Engineer: The target is a bacterial DUF86 domain-containing protein, and its site is a largely helical patch with a few loop residues. The binder is a nanobody.

Target sequence: MDKQIILDKLSSLKRCVERVESKVPKNSAVLKIDFDLQDIISLNLQRAVQVSVDIAAHINAGLDDARPPASMTDSFDNLNRAGILSESLCIRMKKSVGYRNIAVHEYSTINWDLVFSVATKNLNDFREFSKSILTWLKVQS

Starting nanobody: QLQLVESGGGLVQAGGSMRLSCAASRNISDDYSGWHRQAPGKQRELVAKIHTERTGAADSVKGRFTISRDNTKNTVYLQMNSLKVEDTAVYYCAALDPRDYELYWGQGTQVTVSS

A model of the two together, with the target as the first chain:
């Protein structure tokens, strides 16, 4: 398990979250009409979820008793079993994978009200995830 | 300070076509422009949008409605083809000014599609 790889990914996650926060408009009507905000917010939310999954997968590969995860959400469950994520945070991170899966389907209608809700109400989930990982890393010295 | 005035609405038979116009009081070539509609008892919904050369449409009207813009006339158009009774609504033009990020609306124009 390479701590520097995890730290680099946490920096990337922070940048994605900050980009979304800096661009969130005052209401969803603005988000729905503005192509550029849609592209910026959607891309950075997708990226935030993917980087979170990548961090979880990297940590799983280093755990002694970890089984290979069968899905993206299994990676978070394994971190909860290992005591790295609280149950509440694990559930919230698993829900974020649902958002990423919706946003990856280019031919589906994106629910911009859902995107706006995630961008305004759920960004702290990624910050809590980062804090949990950093706390765990300090113990692993 | 932006004024938008819609025109071109009216009564049309199902399967027919209609073109709406939205005249702006200033150049809107850099604005994020769109057409919304509101049917009785329903929430206002975005049906088509345009910014520079990029356009989009709601799934319910995709392939039937086309948004376009004439910058020399400061006018945004909505071409509506293959009209259905469920397209009956008040249609509103909207523009988002990228300098102050204010969303401006027209007064609306009624479109009624008869069976």
């Amino acid at each position: 398990m390479d701590k520097q790889i995890i730290l680099d990914k946490l920096s990337s996650l922070k940048r994605c979250v900050e980009r979304v926060e800096s661009k969130v408009p005052k209401n969803s009507a603005v988000l729905k009409i503005d192509f550029d905000l849609q592209d910026i917010i959607s891309l950075n939310l997708q990226r935030a979820v993917q980087v979170s999954v990548d961090i979880a997968a990297h940590i799983n590969a280093g755990l002694d008793d970890a089984r290979p995860p069968a899905s993206m959400t299994d990676s978070f469950d394994n971190l909860n079993r290992a005591g790295i994520l609280s149950e509440s945070l694990c559930i919230r991170m698993k829900k974020s994978v649902g958002y990423r899966n919706i946003a990856v389907h280019e031919y589906s209608t994106i629910n911009w009200d859902l995107v706006f809700s995630v961008a305004t109400k759920n960004l702290n989930d990624f910050r809590e995830f980062s804090k949990s990982i950093l706390t765990w890393l300090k113990v692993q010295s | 300070q932006l004024q938008l005035v819609e025109s071109g609405g009216g009564l049309v038979q199902a399967g027919g076509s209609m073109r709406l116009s939205c005249a702006a009081s200033r150049n809107i070539s850099d604005d994020y422009s769109g057409w919304h509609r509101q049917a009785p008892g329903k929430q206002r919904e975005l049906v088509a949008k345009i910014h520079t050369e990029r356009t989009g449409a709601a799934d319910s009207v995709k392939g039937r409605f086309t948004i376009s813009r004439d910058n020399t006339k400061n006018t945004v158009y909505l071409q509506m083809n293959s009209l259905k009774v469920e397209d009956t609504a008040v249609y509103y033009c909207a523009a988002l000014d990228p300098r102050d990020y204010e969303l401006y609306w027209g007064q609306g124009t009624q479109v009624t599609v008869s069976s």

What does the site offer?

Analyst: The target presents hydrophobic Ala29, Val30, Ile33 and Phe35, acidic Asp34, Asp36 and Asp39, basic Lys26 and Lys32, and polar Gln38 and Thr109. Numbering is sequential along each chain, without an antibody scheme. All structures and binding outcomes here are computed predictions, not measurements. Each trial mutates the baseline, meaning the best nanobody so far, and is judged against it.

Engineer: What does p.Tyr32Ser in CDR1 do?

Analyst: It gives a predicted gain and becomes the baseline. The binder's Tyr32 lies against target Ile33, Asp34 and Asp36 and hydrogen-bonds to Asp36, whereas serine keeps only the Ile33 contact. Lost contacts don't explain a gain, but the ring may crowd this spot.

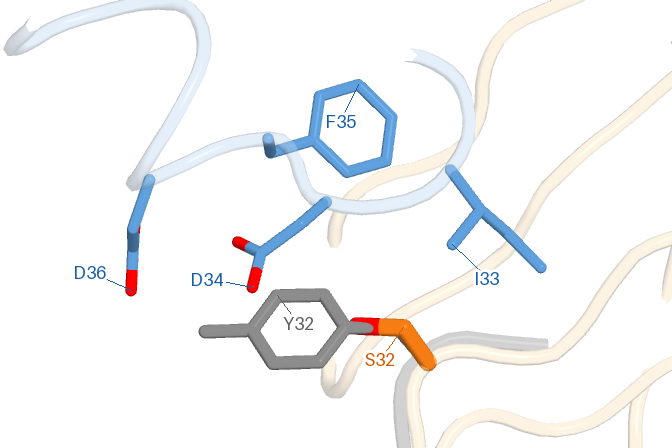
The p.Tyr32Ser mutation, with the old side chain gray, the new one orange, and target Ile33, Asp34, Phe35 and Asp36 blue. These views use one predicted model apiece and draw its polar contacts as dashes; some don't hold up in repeat predictions, and the text doesn't count them.

Engineer: How about p.Ser32Arg + p.Arg54Lys, in CDR1 and CDR2?

Analyst: That is a predicted loss, so the baseline stays. Arg32 forms salt bridges with target Asp34 and Asp36 but leaves Ile33. Lys54 still touches target Phe35 but lacks arginine's bridges to Asp36 and Asp39, and binder Leu96 loses target Asp34. The new charge pairs apparently don't repay these costs, though neither mutation is isolated.

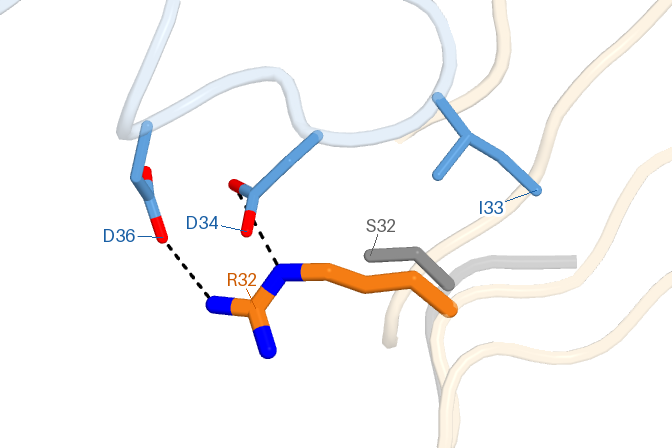
The p.Ser32Arg mutation beside target Ile33, Asp34 and Asp36.

Engineer: And p.Lys49Leu in CDR2?

Analyst: A large predicted loss follows, with no reliable placement of the binder. Lys49 rests against target Ile33 and Phe35 while hydrogen-bonding to target Gln38 and the backbone of target Lys32. Leucine offers hydrocarbon but no polar tip, so those bonds are probably what it lacks.

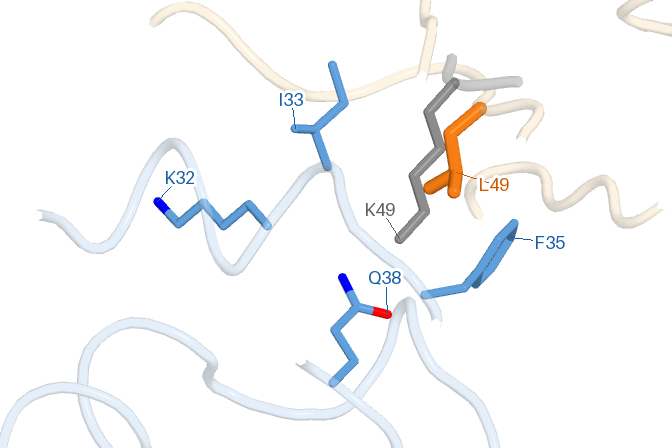
The p.Lys49Leu mutation with target Lys32, Ile33, Phe35 and Gln38.

Engineer: What comes of p.Ser33Ala + p.His51Lys, in CDR1 and CDR2?

Analyst: The pair brings a predicted gain, and both mutations join the baseline. His51 only grazes target Phe35, while Lys51 forms salt bridges with target Asp34 and Asp36 and lies against the latter. Binder position 33 skims target Ile33 either way, and binder Ser32 picks up target Asp34. A flexible positive side chain meeting two carboxylates is the likely explanation, but the two mutations aren't tested apart.

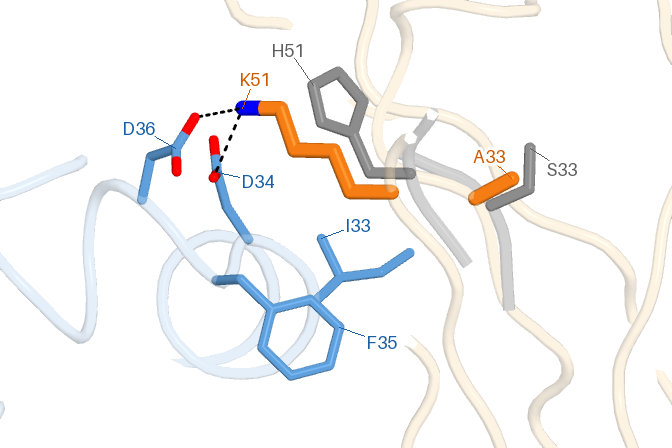
The p.Ser33Ala + p.His51Lys mutations near target Ile33, Asp34, Phe35 and Asp36.

Engineer: At those same positions, what about p.Ala33Val + p.Lys51Phe?

Analyst: The predicted loss is large, and no dependable bound arrangement emerges. Phenylalanine cannot replace lysine's salt bridges to target Asp34 and Asp36, which plausibly matters. Valine also adds branching near target Ile33, and its share is unknown.

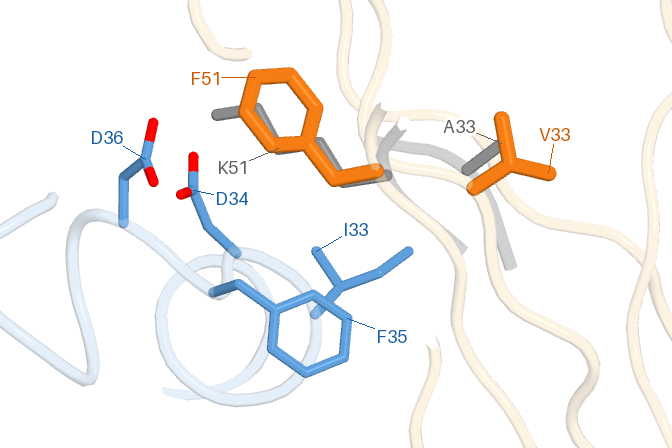
The p.Ala33Val + p.Lys51Phe mutations with target Ile33, Asp34, Phe35 and Asp36.

Engineer: In CDR3, how does p.Ala94Ile + p.Glu102Asp fare?

Analyst: Predicted binding is about level, so neither is kept. Ile94 rests on target Ile33, which alanine hardly reaches, and the shorter Asp102 retains the salt bridge to target Lys26 with less packing. Elsewhere, binder Tyr101 gains target Val30 and Leu37, while binder Ser32 loses target Asp34 and binder Leu46 loses target Ile33. These shifts may cancel out.

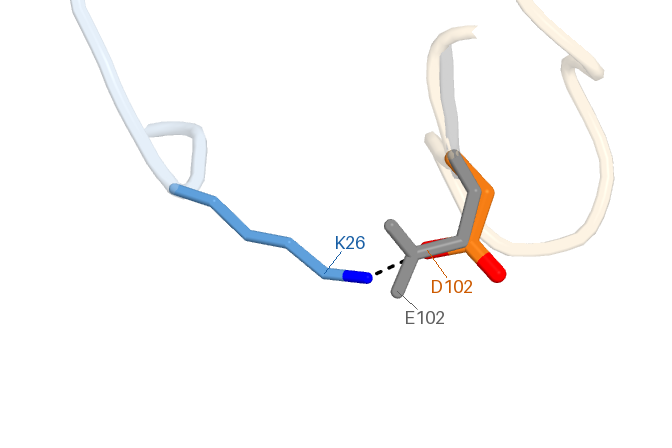
The p.Glu102Asp mutation next to target Lys26.

Engineer: What if the mutation there is p.Glu102Gln?

Analyst: The prediction hardly moves, and Glu102 stays. Neutral glutamine gives up the salt bridge and only brushes target Lys26, suggesting that this charge pair contributes little.

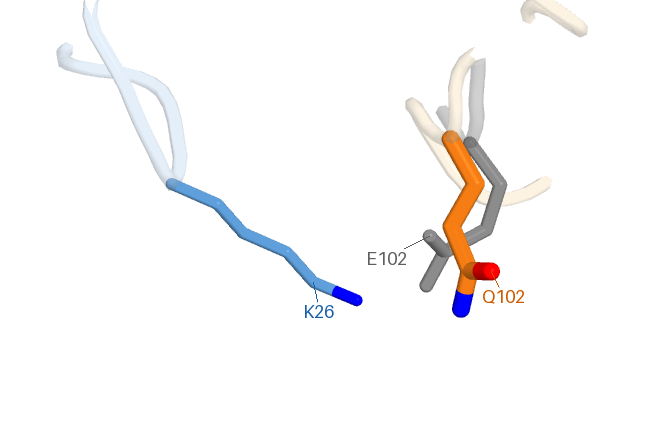
The p.Glu102Gln mutation beside target Lys26.

Engineer: What happens with p.Arg54Gln + p.Leu103Gly, in CDR2 and CDR3?

Analyst: They cause a large predicted loss, leaving the binder's position uncertain. In the baseline, Arg54 lies on target Phe35 and pairs with Asp39, while Leu103 covers target Ala29, Val30 and Ile33. Glutamine removes the charge and glycine removes the hydrophobic cover, so either or both could be responsible.

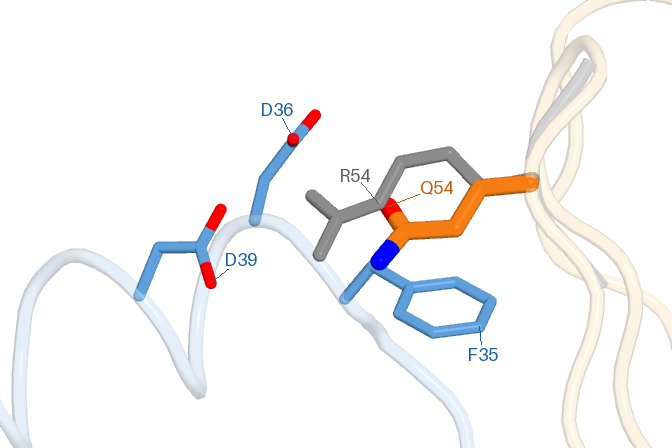
The p.Arg54Gln mutation overlaid on the earlier design's pose, with target Phe35, Asp36 and Asp39.

Engineer: And p.Ser32Lys + p.Glu102Asp, in CDR1 and CDR3?

Analyst: This trial shows a large predicted loss, without a trustworthy complex. Ser32 sits against target Ile33 and Asp34, and Glu102 pairs with target Lys26. Since Asp102 is tolerated alongside Ile94, suspicion falls on Lys32, which may be too long for its spot despite the nearby acids.

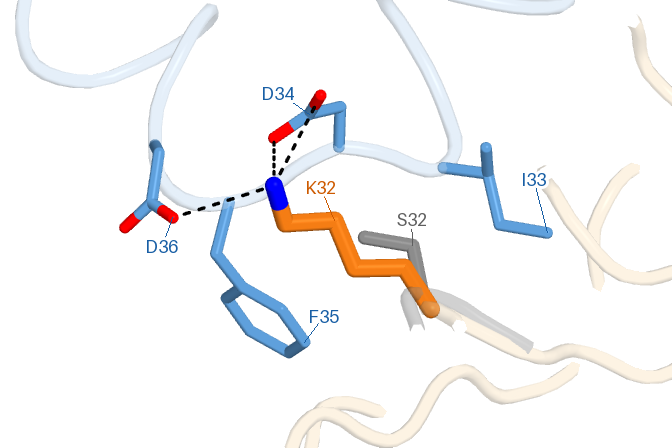
The p.Ser32Lys mutation with target Ile33, Asp34, Phe35 and Asp36.

Engineer: Within CDR2, what does p.Lys49Tyr + p.Arg54Val give?

Analyst: It gives a large predicted loss, and the binding geometry is unresolved. A rigid tyrosine probably can't reproduce lysine's hydrogen bonds to the target's Lys32 backbone and Gln38, and valine can't form a salt bridge with target Asp39. Two positive charges also disappear from beside an acidic surface.

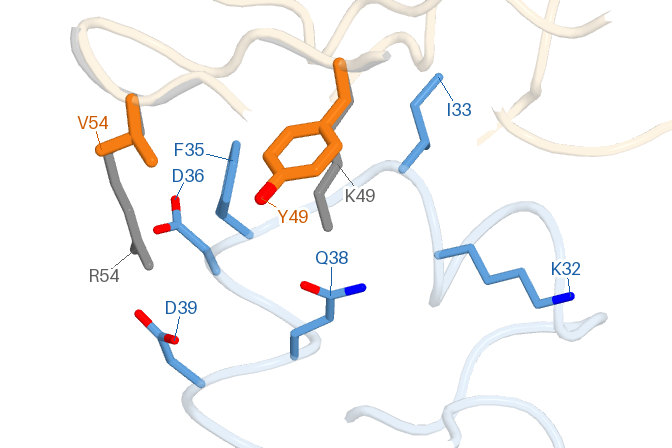
The p.Lys49Tyr + p.Arg54Val mutations overlaid on the earlier design's pose, with target Lys32, Ile33, Phe35, Asp36, Gln38 and Asp39.

Engineer: How does p.Ser32Phe do alone in CDR1?

Analyst: It produces a large predicted loss, with no convincing fit to the target. Serine fits beside target Ile33 and Asp34, where a bulky nonpolar ring may not. Together with the tyrosine comparison, this points to limited room.

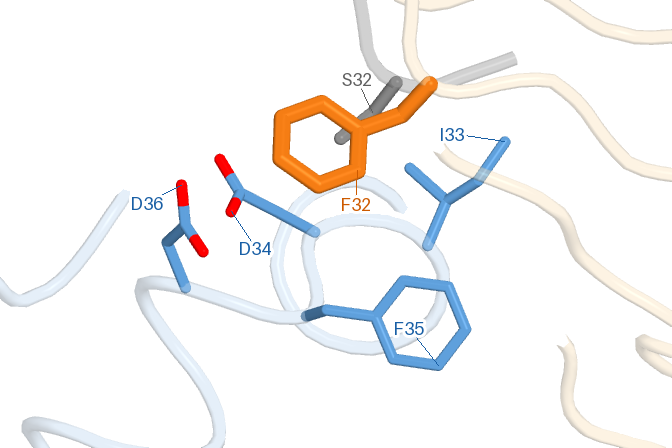
The p.Ser32Phe mutation near target Ile33, Asp34, Phe35 and Asp36.

Engineer: What about p.Lys49Leu + p.Arg54Phe in CDR2?

Analyst: Here too the predicted loss is large, and the binder can't be placed reliably. These side chains can't supply the hydrogen bonds to target Lys32 and Gln38 or the bridge to Asp39. Leu49 alone already does comparable damage, so this says little about Phe54.

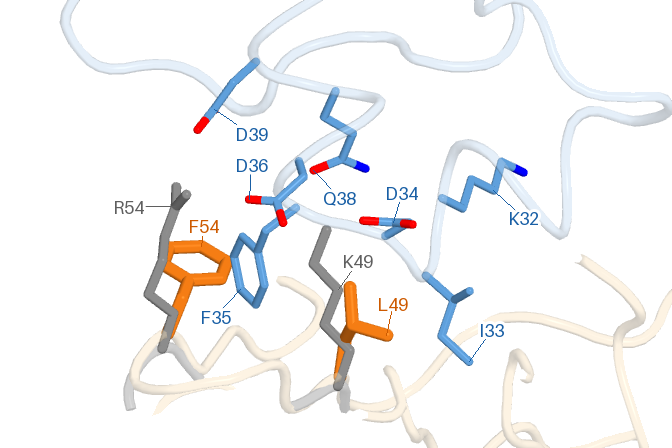
The p.Lys49Leu + p.Arg54Phe mutations overlaid on the earlier design's pose, with target Lys32 through Asp36, Gln38 and Asp39.

Engineer: What is the effect of p.Ala33Thr in CDR1?

Analyst: Essentially none is predicted, and alanine stays. Threonine likewise only skims target Ile33, although binder Tyr101 gains contact with target Leu37. The position seems to accept a slightly larger side chain without profiting from it.

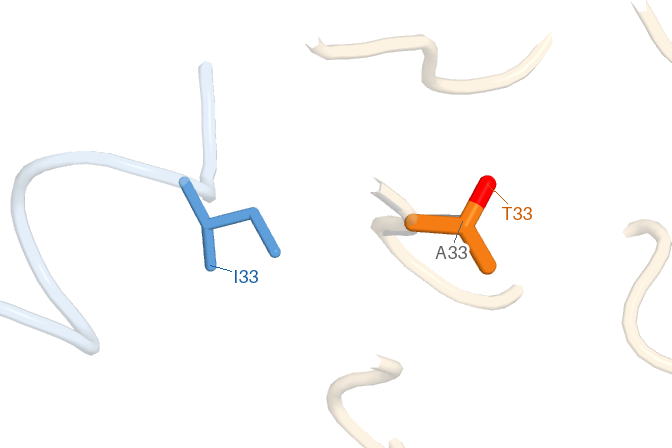
The p.Ala33Thr mutation beside target Ile33.

Engineer: And p.Leu96Phe in CDR3?

Analyst: It roughly ties the baseline in predicted binding and isn't adopted. Phenylalanine keeps leucine's contacts with target Val30 and Asp34 and adds Leu37. Hydrogen bonds also appear from binder Ser32 to target Asp34 and from binder Tyr101 to the target's Lys23 backbone. The contacts don't explain why no gain follows.

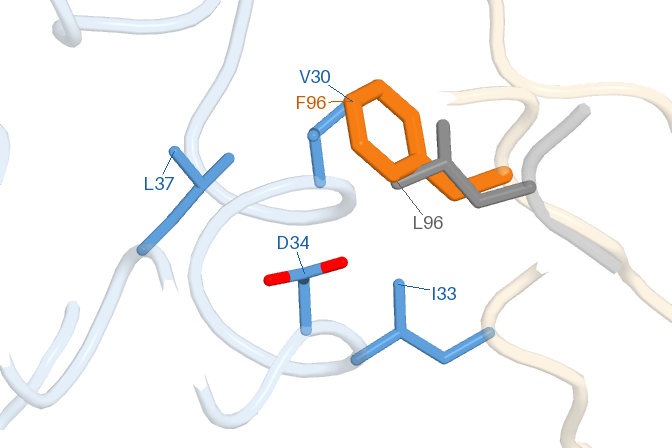
The p.Leu96Phe mutation with target Val30, Ile33, Asp34 and Leu37.

Engineer: How does p.Gly56Leu + p.Ala94Trp, in CDR2 and CDR3, turn out?

Analyst: The result is a large predicted loss. Leu56 meets target Phe35 and Trp94 meets target Ile33, where the small originals scarcely touch. However, binder Ser32 loses target Ile33 and Asp34, and framework Leu46 loses target Lys32. The added bulk may wedge the surfaces apart, though which mutation matters more is unclear.

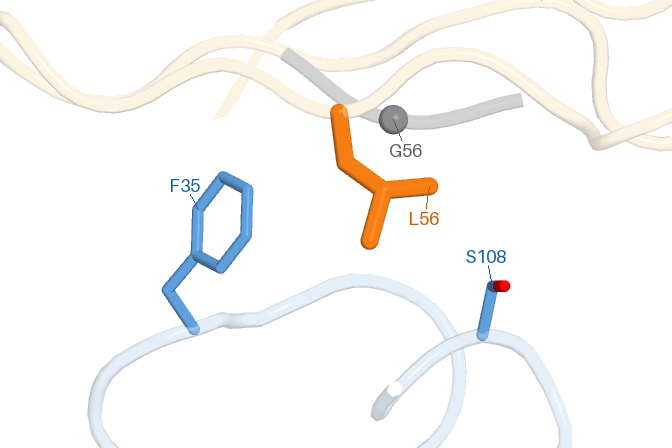
The p.Gly56Leu mutation near target Phe35 and Ser108.

Engineer: What of p.Ser32Leu + p.Leu96Ile, in CDR1 and CDR3?

Analyst: A large predicted loss results, with no credible docked structure. Leucine enlarges the side chain facing target Ile33 and Asp34, consistent with crowding at binder position 32. Isoleucine branches closer to the backbone than Leu96 and might also disturb its contacts with target Val30 and Asp34.

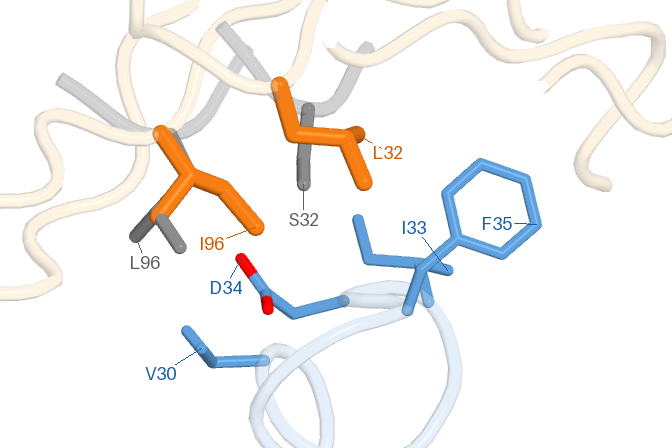
The p.Ser32Leu + p.Leu96Ile mutations with target Val30, Ile33, Asp34 and Phe35.

Engineer: What does p.Ala94Ile do by itself in CDR3?

Analyst: It is neutral in the prediction, so alanine remains. Isoleucine reaches target Ile33, but binder Leu46 and Leu103 both lose that residue. Binder Lys51 replaces Ser32 in packing against target Asp34, and binder Tyr101 gains target Leu37. It looks as though contact is mostly redistributed.

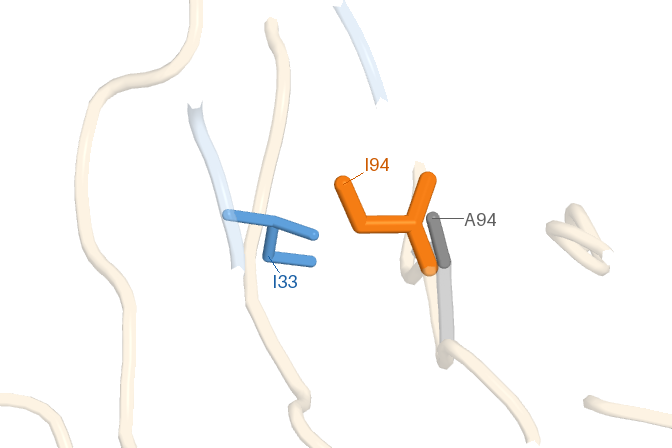
The p.Ala94Ile mutation next to target Ile33.

Engineer: And p.Lys51Tyr in CDR2?

Analyst: That mutation carries a large predicted loss. Tyrosine settles against target Phe35, and the salt bridges to Asp34 and Asp36 vanish. Binder Ser32 also loses target Asp34, and binder Leu46 loses target Ile33. As a single mutation, it isolates the importance of Lys51, most likely through its charge.

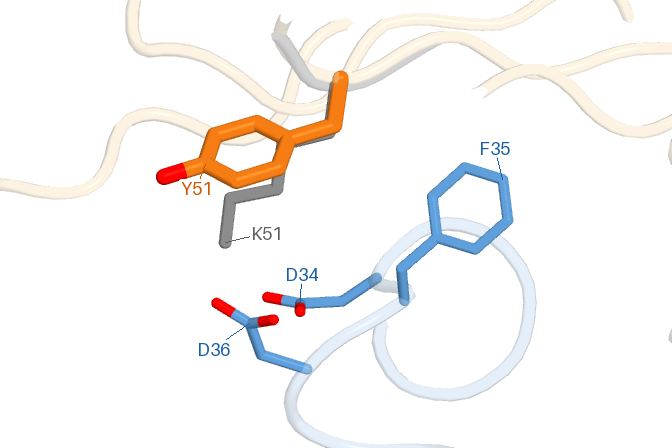
The p.Lys51Tyr mutation with target Asp34, Phe35 and Asp36.

Engineer: Which design ranks highest overall?

Analyst: The one carrying p.Tyr32Ser + p.Ser33Ala + p.His51Lys. It shows a large predicted gain over the start, with moderate confidence in the modelled interface.

Its sequence: QLQLVESGGGLVQAGGSMRLSCAASRNISDDSAGWHRQAPGKQRELVAKIKTERTGAADSVKGRFTISRDNTKNTVYLQMNSLKVEDTAVYYCAALDPRDYELYWGQGTQVTVSS

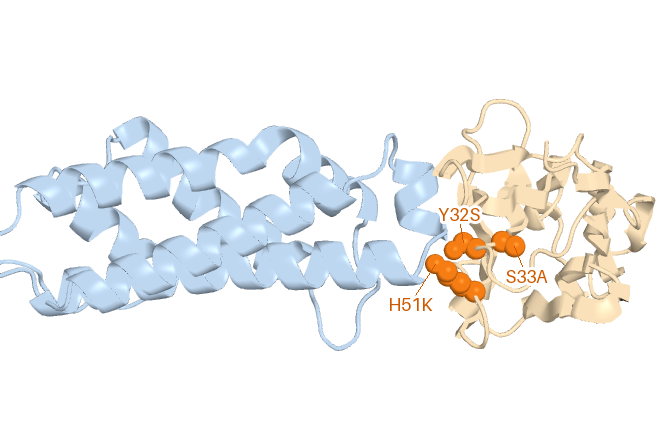
The whole final complex, with the target pale blue, the binder pale orange and side chains that differ from the start as orange spheres.

Engineer: So what does this target want from a binder?

Analyst: The predictions favor long, positive side chains in CDR2. Lys49 hydrogen-bonds to the target's Lys32 backbone and Gln38, and Lys51 pairs with target Asp34 and Asp36; single mutations support both. Arg54, against target Phe35 and Asp39, also looks worth keeping, though it only ever changes alongside another residue. In CDR1, they favor a small serine at position 32.

Binder Leu46, Leu96 and Leu103 provide hydrophobic cover around target Ala29, Val30 and Ile33, with phenylalanine acceptable at 96. Framework Asp59 hydrogen-bonds to target Thr109 but is untested. The binder has some latitude for threonine at 33, isoleucine at 94, and aspartate or glutamine at 102.

The predictions argue against large side chains at binder position 32, hydrophobic or aromatic replacements for the two lysines, and bulk at 56 and 94 together. Overall, they favor matching the target's acids and leaving room for a close fit over simply adding contacts.